The target is very short patch repair endonuclease: MADVHSVETRSYNMSQIKGKNTKPEMLVRKFLHANGFRYRLHVKDMPGRPDIILPKYKTVIFINGCFWHGHEGCKYYVIPKTRTDWWRQKINSNINNDRKACQKLTENQWNVIVIWECELRKDKLENTLKELLVKLGKT

The starting nanobody, numbered sequentially along the chain: EVQLVESGGGLVQAGGSLRLFCAASGFPIRYFQTAWLRQAPGKRREWVALINSNGILVYADSVKDRFTISRDNAKNTVSLQMNSLKPEDTAIYFCARPGSGGRYLWGQGTQVTVSS

Predicted starting complex, target first:
Amino acid sequence: MADVHSVETRSYNMSQIKGKNTKPEMLVRKFLHANGFRYRLHVKDMPGRPDIILPKYKTVIFINGCFWHGHEGCKYYVIPKTRTDWWRQKINSNINNDRKACQKLTENQWNVIVIWECELRKDKLENTLKELLVKLGKT
Amino acid sequence: EVQLVESGGGLVQAGGSLRLFCAASGFPIRYFQTAWLRQAPGKRREWVALINSNGILVYADSVKDRFTISRDNAKNTVSLQMNSLKPEDTAIYFCARPGSGGRYLWGQGTQVTVSS
């Protein structure tokens, strides 16, 4: 290994080639790392426990599963026909918790970015990641 | 060029209303949380209202129930409807959004003067 950038570049390229089975959160984290962003995970006591925290940018990123977080209008958000009321109540509870967490973060002047997992699928991935750079203030 | 331009300020009597506009150019306003702040003479700049990229609205206690922030993605603007204005609302009003490297992008400001 000649240097850290060489190892990271090769690892990132291999991940892009093997994009299948890559967790949506991992795709975003690897992209941020490759573009020079420092981020933190598992920050204690953050409302809603954001998946990715960028303190320098006072920004948090939530990567939401479309079913569990009730992605309105999304083909991956379909309430099961079995125990429908239970699932509806459960998902509504998640939606309410998401709203409350976003409110608290926004009141503390955090910039909140939400990425839905469907936006990280192969056909949308490149555009979603380019938009993320814009949302972080990159030109 | 990336910029924000405020407008709609003016002189208004107490109890009156004004609507401020923040026009964004060079970027889609919908991607950014956008805040209105104000600075009264001799005072520090204070935040007033905020709309985040997810549509969540936040207001300072002093303007809650009187001011309404909104965003028009088609016109690429954020506006501030100010009702029941008081002399204490007299200030230069700025809109701002997150910028590069954790810095904010600011507009030039628009003056609001509320006479008794």
């Amino acid at each position: 290994m000649a240097d850290v950038h060489s190892v990271e570049t090769r690892s990132y390229n291999m991940s892009q080639i093997k994009g299948k089975n890559t967790k949506p959160e991992m795709l975003v984290r690897k992209f941020l790392h490759a573009n020079g962003f420092r981020y933190r995970l598992h920050v204690k006591d953050m409302p809603g426990r954001p998946d990715i925290i960028l303190p320098k940018y006072k920004t948090v990123i939530f990567i939401n599963g479309c079913f569990w977080h009730g992605h309105e209008g999304c083909k991956y958000y379909v309430i099961p026909k079995t125990r429908t009321d239970w699932w509806r109540q459960k998902i509504n509870s998640n939606i309410n918790n998401d709203r409350k967490a976003c409110q608290k973060l926004t009141e503390n002047q955090w910039n909140v970015i939400v990425i839905w997992e469907c936006e990280l699928r192969k056909d949308k991935l490149e555009n979603t990641l380019k938009e993320l750079l814009v949302k972080l203030g990159k030109t | 060029e990336v910029q924000l331009v405020e407008s709609g300020g003016g002189l208004v009597q107490a109890g009156g209303s004004l609507r401020l506009f923040c026009a964004a150019s060079g970027f889609p306003i919908r991607y950014f949380q956008t805040a209105w702040l104000r600075q009264a003479p001799g005072k520090r700049r204070e935040w007033v209202a905020l709309i985040n990229s997810n549509g969540i609205l936040v207001y300072a206690d002093s303007v809650k129930d009187r001011f309404t922030i909104s965003r028009d993605n088609a016109k690429n603007t954020v506006s501030l409807q100010m009702n029941s204005l008081k002399p204490e609302d007299t200030a230069i009003y700025f809109c701002a959004r997150p910028g590069s490297g954790g810095r904010y992008l600011w507009g030039q400001g628009t003056q609001v003067t509320v006479s008794s």

All structures and outcomes here were computed, and none was confirmed by experiment.

## Variant 1: positions 53, 57 and 100

The starting binder, our first reference, received threonine in place of Ser53, proline in place of Leu57 and valine in place of Ser100. The serines had hydrogen-bonded to the target backbone at Val112 and Gly137 respectively, while Leu57 grazed target Gln103.

The predicted outcome was a loss of binding. No reliable pose emerged, so contacts could not explain it.

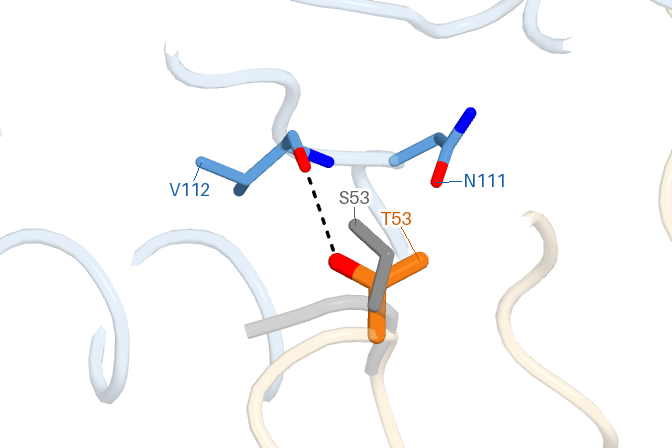
Threonine (orange) in place of Ser53 (gray), with target Asn111 and Val112 (blue). Here and below, any dashes link polar atoms that lie close in one sampled model; the text goes by what most predictions agree on, which may be fewer bonds.

## Variant 2: positions 29, 54, 100 and 101

Next came valine in place of Ile29, aspartate in place of Asn54, valine in place of Ser100 and leucine in place of Gly101. Beyond Ser100's hydrogen bond, Asn54 had brushed target Cys102, Val112 and Val114, and Gly101 target Lys56 and Tyr57; Ile29 had no steady partner.

With these edits, the binder was predicted to bind far worse. It could not be placed confidently, leaving the cause open.

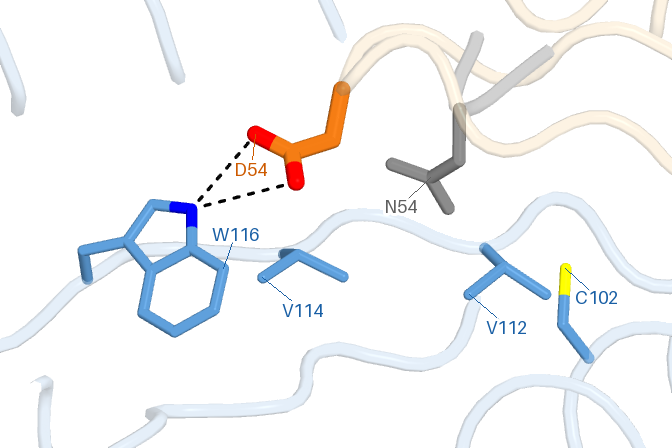
Aspartate in place of Asn54, with target Cys102, Val112, Val114 and Trp116.

## Variant 3: positions 31, 50, 56 and 102

This variant put phenylalanine in place of Tyr31, isoleucine in place of Leu50, valine in place of Ile56 and asparagine in place of Gly102. In CDR1, Tyr31 had lain against the target's helical Glu131, Val134 and Lys135, hydrogen-bonding to the glutamate. In CDR2, Ile56 had covered target Cys102 and Gln103. Leu50 and Gly102 made only glancing contacts.

The edits were expected to strengthen the complex, and this became the reference. Phe31 and Val56 kept their predecessors' packing, Ile50 settled against target Thr106, and Asn102 stayed peripheral. Binder Asn54 engaged target Val114 and the Val112 backbone, while Ser100 lost its hydrogen bond. The tyrosine hydroxyl was apparently dispensable, and closer CDR2 packing may have helped.

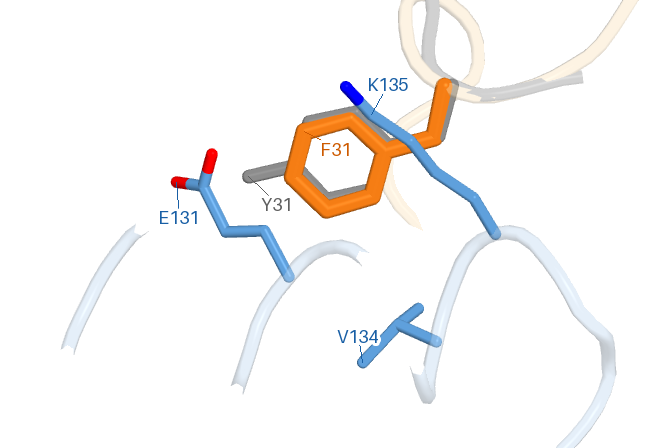
Phenylalanine in place of Tyr31, with target Glu131, Val134 and Lys135.

## Variant 4: positions 30, 33 and 104

The edits were lysine in place of Arg30 and glutamate in place of both Gln33 and Tyr104. On the target, these had respectively salt-bridged Glu131, leaned on Asn111 and hydrogen-bonded to Gln109.

Once they were introduced, modelled binding weakened sharply, with no dependable pose. Disturbing three contacts together may have been too much.

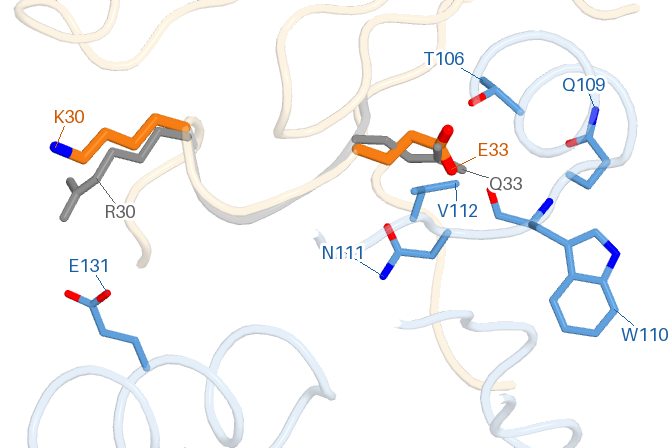
Glutamate in place of Gln33 and lysine in place of Arg30, laid onto the earlier pose, with target Asn111 and Glu131.

## Variant 5: positions 30, 31 and 56

Lysine in place of Arg30 returned, with valine in place of Phe31 and isoleucine in place of Val56. The first two positions had held the target's Glu131 helix, and the third its Cys102 and Gln103.

The prediction was weaker binding than the reference. Lys30 made no salt bridge, Val31 reached only target Lys135, and Ile56 only Cys102. Binder Ser53 and Asn54 also lost their bonds to target Val112. Lysine and valine probably lacked the reach or shape of the side chains they replaced.

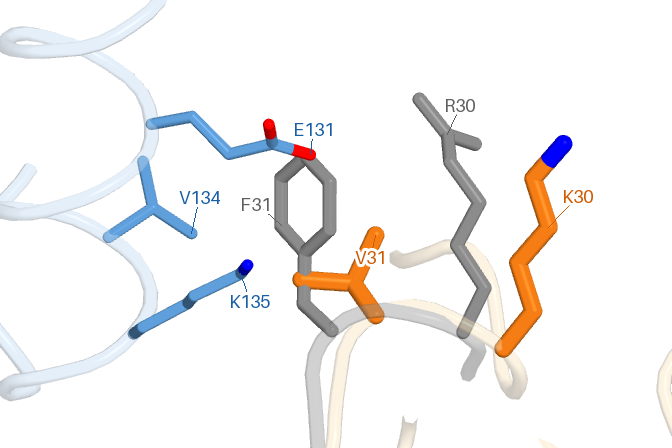
Valine in place of Phe31 and lysine in place of Arg30, with target Glu131, Val134 and Lys135.

## Variant 6: positions 32, 53 and 101

Here the binder took leucine in place of Phe32, glycine in place of Ser53 and arginine in place of Gly101. Phe32 had rested on target Val134 and Lys135, Ser53 had bonded to Val112, and Gly101 had skimmed Lys56 and Tyr57.

The computed outcome was a loss of binding. Leu32 retained only target Lys135, and neither Gly53 nor Arg101 found a steady partner, suggesting that contacts were surrendered without compensation.

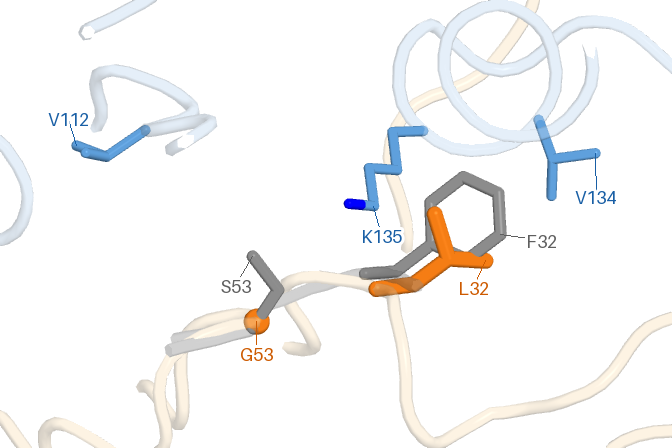
Leucine in place of Phe32 and glycine in place of Ser53, with target Val112, Val134 and Lys135.

## Variant 7: positions 31, 52 and 99

This one carried leucine in place of Phe31, serine in place of Asn52 and phenylalanine in place of Gly99. Phe31 had spanned target Glu131, Val134 and Lys135, Asn52 had hydrogen-bonded to target Thr106, and Gly99 had no lasting contact.

So edited, the binder was predicted to bind better, and it became the reference. Leu31 kept all three partners, so an aromatic ring seemed unnecessary there. However, Ser52 only grazed the target, Phe99 found no partner, and Asn54 lost its hydrogen bond. The contacts did not explain the gain.

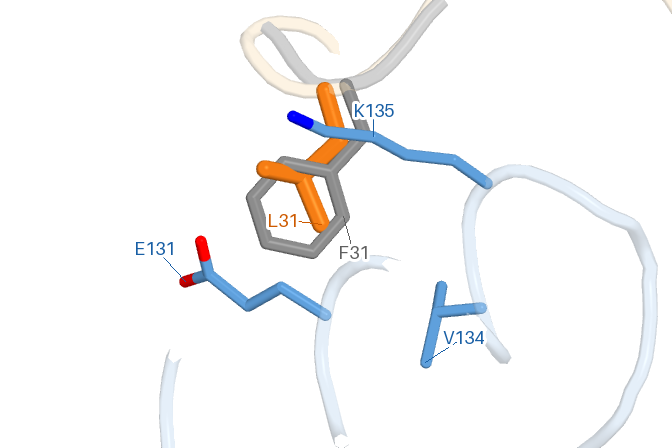
Leucine in place of Phe31, with target Glu131, Val134 and Lys135.

## Variant 8: positions 58 and 101

Glutamate in place of Val58 came with tryptophan in place of Gly101. Val58 had sat against the target's helical Gln103, Thr106 and Glu107, and Gly101 near its Lys56 and Tyr57.

The pair was expected to weaken the complex greatly. No trustworthy pose resulted; repulsion from target Glu107 and crowding by the tryptophan were both possible causes.

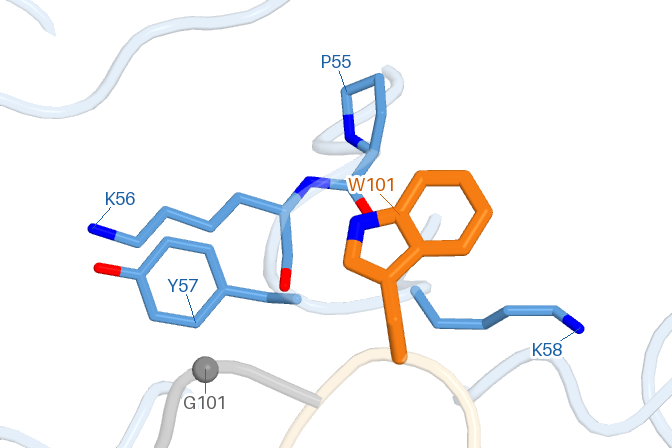
Tryptophan in place of Gly101, laid onto the earlier pose, with target Lys56, Tyr57 and Lys58.

## Variant 9: positions 30 and 57

The binder received proline in place of Arg30, the salt-bridge partner of target Glu131, and asparagine in place of Leu57, which had brushed target Gln103.

With these introduced, predicted binding weakened. Neither new residue held a contact. Binder Trp47 picked up target Gln109, but Gln33 lost a hydrogen bond to the target's Trp110 backbone and Pro98 left target Asn111. As in variant 5, the missing salt bridge plausibly contributed.

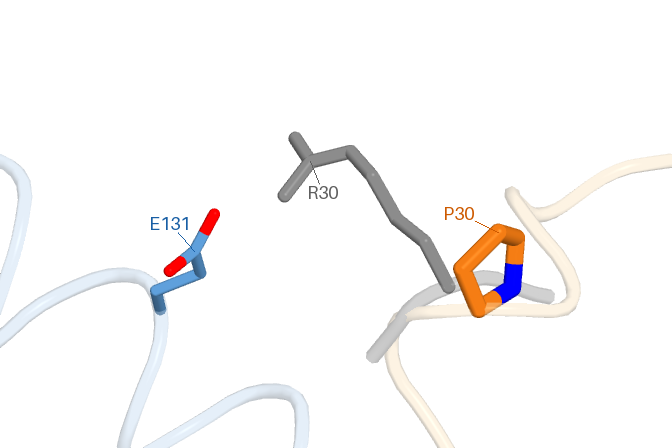
Proline in place of Arg30, with target Glu131.

## Variant 10: positions 32 and 98

Methionine in place of Phe32 accompanied tyrosine in place of Pro98, in CDR3. Phe32 had contacted target Val134 and Lys135, and Pro98 only Asn111.

Binding was predicted to improve, making this the reference. Tyr98 hydrogen-bonded to target Thr59 and the Tyr57 backbone while packing against Asn111, Leu136 and Gly137. Met32 kept only target Val134. Binder Arg97 gained a bond to the target's Thr139 backbone, although Ser53 and Asn102 lost theirs to target Val112 and Lys56. Tyrosine, offering both a broad ring and a hydroxyl, seemed the likelier contributor, but neither edit was tested alone.

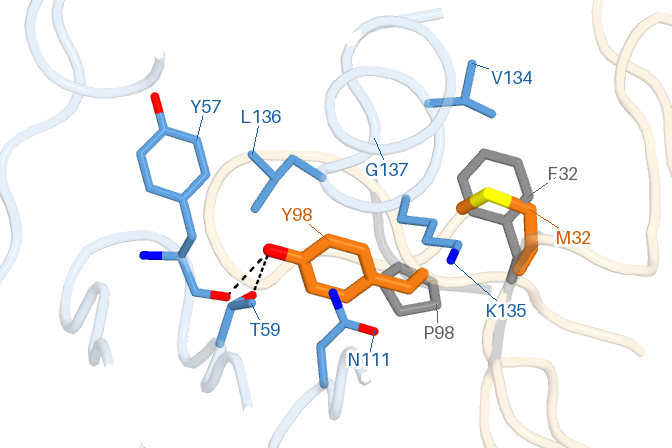
Tyrosine in place of Pro98 and methionine in place of Phe32, with target Tyr57, Thr59, Asn111 and Val134.

## Variant 11: positions 54, 97 and 102

The edits were phenylalanine in place of both Asn54 and Asn102, and tyrosine in place of Arg97. The asparagines had touched target Val114 and Lys58 respectively, and Arg97 the Thr139 backbone.

The predicted outcome was a large loss of binding. The pose shifted: Phe54 lay among target Ile113, Ile115, Leu132 and neighbours, and Phe102 against Ile95 and Arg99. Binder Tyr97 had no steady partner, Met32 lost its packing and Tyr98 both hydrogen bonds. The new hydrophobic contacts apparently could not repay those losses.

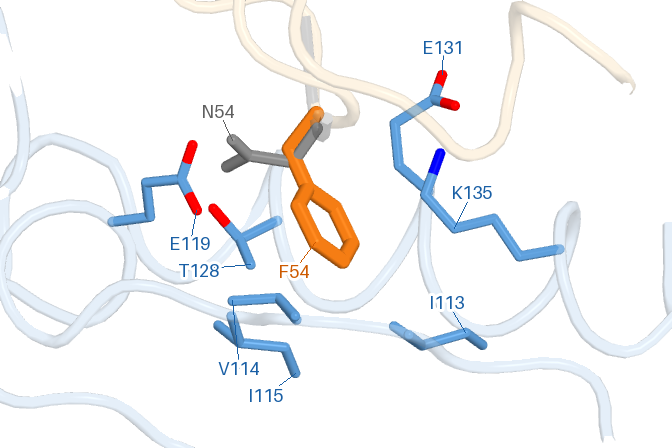
Phenylalanine in place of Asn54, with the old binder laid onto the new pose, beside target Ile113, Ile115 and Glu131.

## Variant 12: positions 31, 50, 98 and 99

This variant had glycine in place of both Leu31 and Tyr98, threonine in place of Ile50 and tyrosine in place of Phe99. Leu31 had covered the target's Glu131 helix, Tyr98 the site around Thr59, and Ile50 Thr106; Phe99 had grazed target Gly137.

With these edits, the binder was modelled to bind far worse. In a shifted pose, the glycines contributed almost no contact, Thr50 kept target Thr106, and Tyr99 met Lys58 and Gln109. Binder Met32 and Ser53 regained contacts while Arg97 lost its bond. Stripping two well-packed side chains was the likeliest cause.

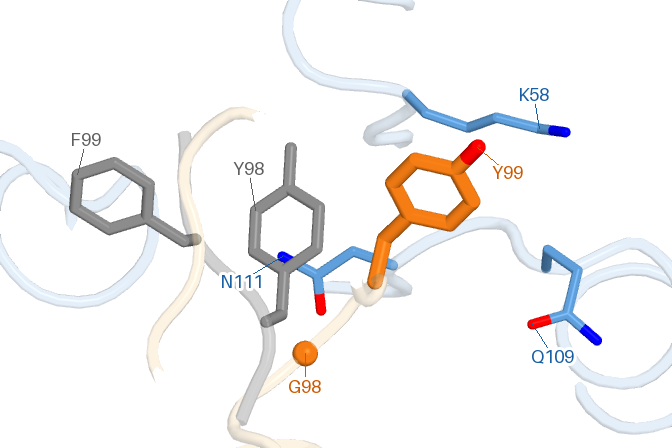
Glycine in place of Tyr98 and tyrosine in place of Phe99, with the old binder laid onto the new pose, beside target Lys58, Gln109 and Asn111.

## Variant 13: positions 31, 33 and 99

Methionine in place of Leu31 came with valine in place of Gln33 and lysine in place of Phe99. The old residues had respectively contacted the target's Glu131 helix, bonded to its Trp110 backbone and skimmed Gly137.

These edits were expected to weaken the complex severely. The pose was uncertain, though valine's inability to make glutamine's side-chain hydrogen bond may have mattered.

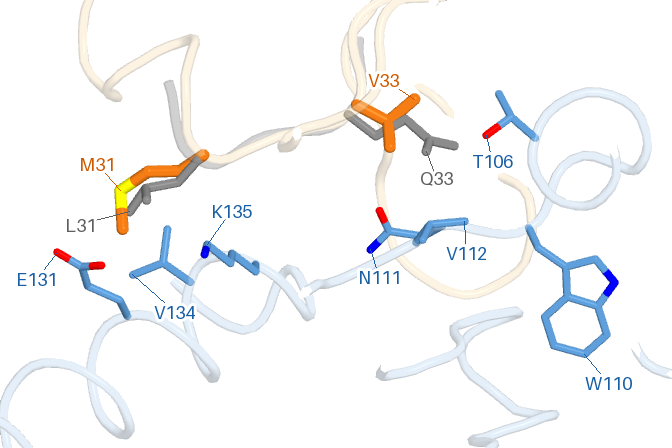
Methionine in place of Leu31 and valine in place of Gln33, with target Trp110, Glu131, Val134 and Lys135.

## Variant 14: positions 31 and 53

The binder took glutamate in place of Leu31, on the target's Glu131 helix, and tryptophan in place of Ser53, by now only lightly touching target Val112 and Lys135.

Once both were introduced, computed binding fell steeply, without a convincing pose. An acid beside target Glu131 could have been repelled, or the tryptophan may not have fitted.

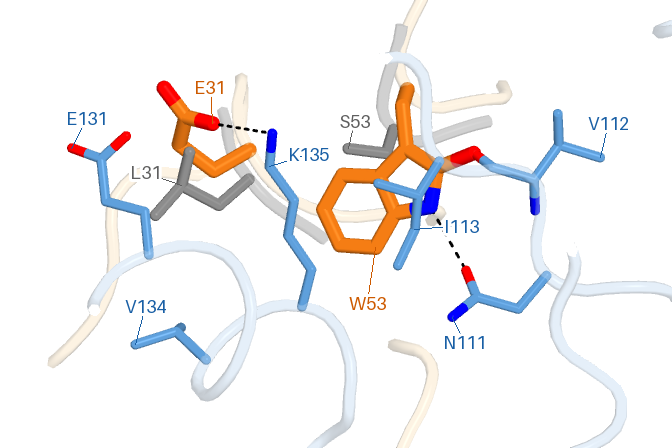
Glutamate in place of Leu31 and tryptophan in place of Ser53, with target Val112, Glu131 and Lys135.

## Variant 15: positions 31, 33, 50 and 101

The edits were alanine in place of Leu31, phenylalanine in place of Gln33, lysine in place of Ile50 and leucine in place of Gly101. Their respective target partners had been the Glu131 helix, Trp110, Thr106 and, marginally, Lys56 and Tyr57.

The prediction was much weaker binding than the reference. Without a reliable pose, lost packing, a lost hydrogen bond and added bulk all remained candidate causes.

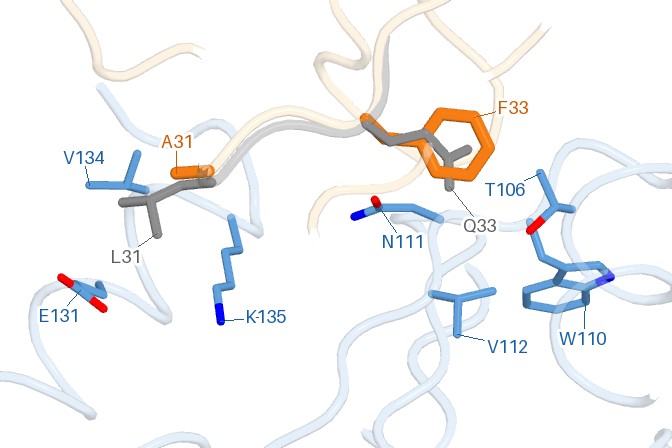
Phenylalanine in place of Gln33 and alanine in place of Leu31, laid onto the earlier pose, with target Trp110, Glu131 and Val134.

## Variant 16: positions 54, 58, 102 and 104

This variant put tryptophan in place of Asn54, histidine in place of Val58, tyrosine in place of Asn102 and phenylalanine in place of Tyr104. These had respectively met target Val114, the Thr106 helix, Lys58 and, faintly, Gln109.

The computed outcome was a large loss of binding, with no credible placement. Three enlarged side chains may have overfilled the interface.

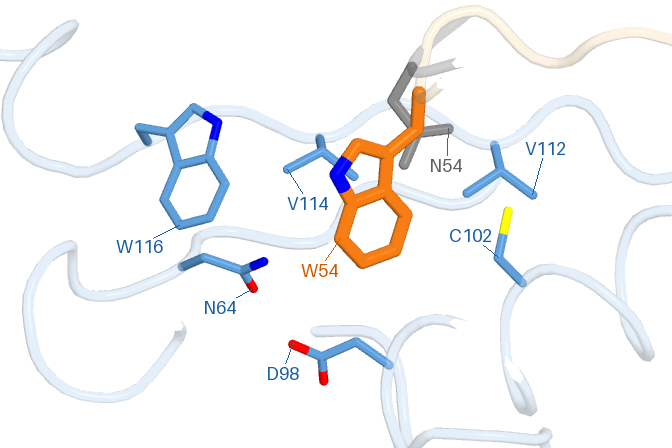
Tryptophan in place of Asn54, with target Cys102, Val112, Val114 and Trp116.

## What the predictions favored

Variant 10 was the best design, predicted to bind far better than the start: EVQLVESGGGLVQAGGSLRLFCAASGFPIRLMQTAWLRQAPGKRREWVAIISSNGVLVYADSVKDRFTISRDNAKNTVSLQMNSLKPEDTAIYFCARYFSGNRYLWGQGTQVTVSS

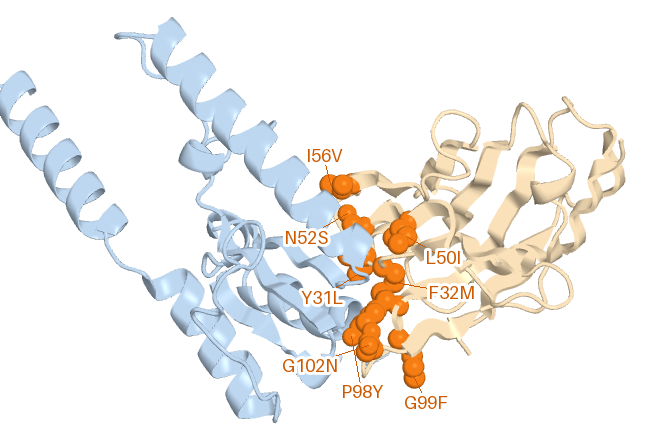
The final complex, with the target pale blue, the binder pale orange and side chains differing from the start as orange spheres.

Because edits always came in groups, each preference is an inference. Against the target's Glu131 helix, the predictions favored binder Arg30 for the salt bridge, leucine or phenylalanine at 31, and methionine or phenylalanine at 32. Against the Thr106 helix, they favored compact branched side chains: binder Ile50, Val56 and Val58. Elsewhere they favored Asn54 on target Val114, Gln33 and Arg97 bonding to the target backbone, and Tyr98 combining packing with hydrogen bonds to target Tyr57 and Thr59.

They disfavored variants that replaced binder Arg30 or Gln33, put small or acidic residues at 31, placed bulky aromatics at 53 or 54, made 58 polar, removed the Tyr98 side chain or enlarged Gly101.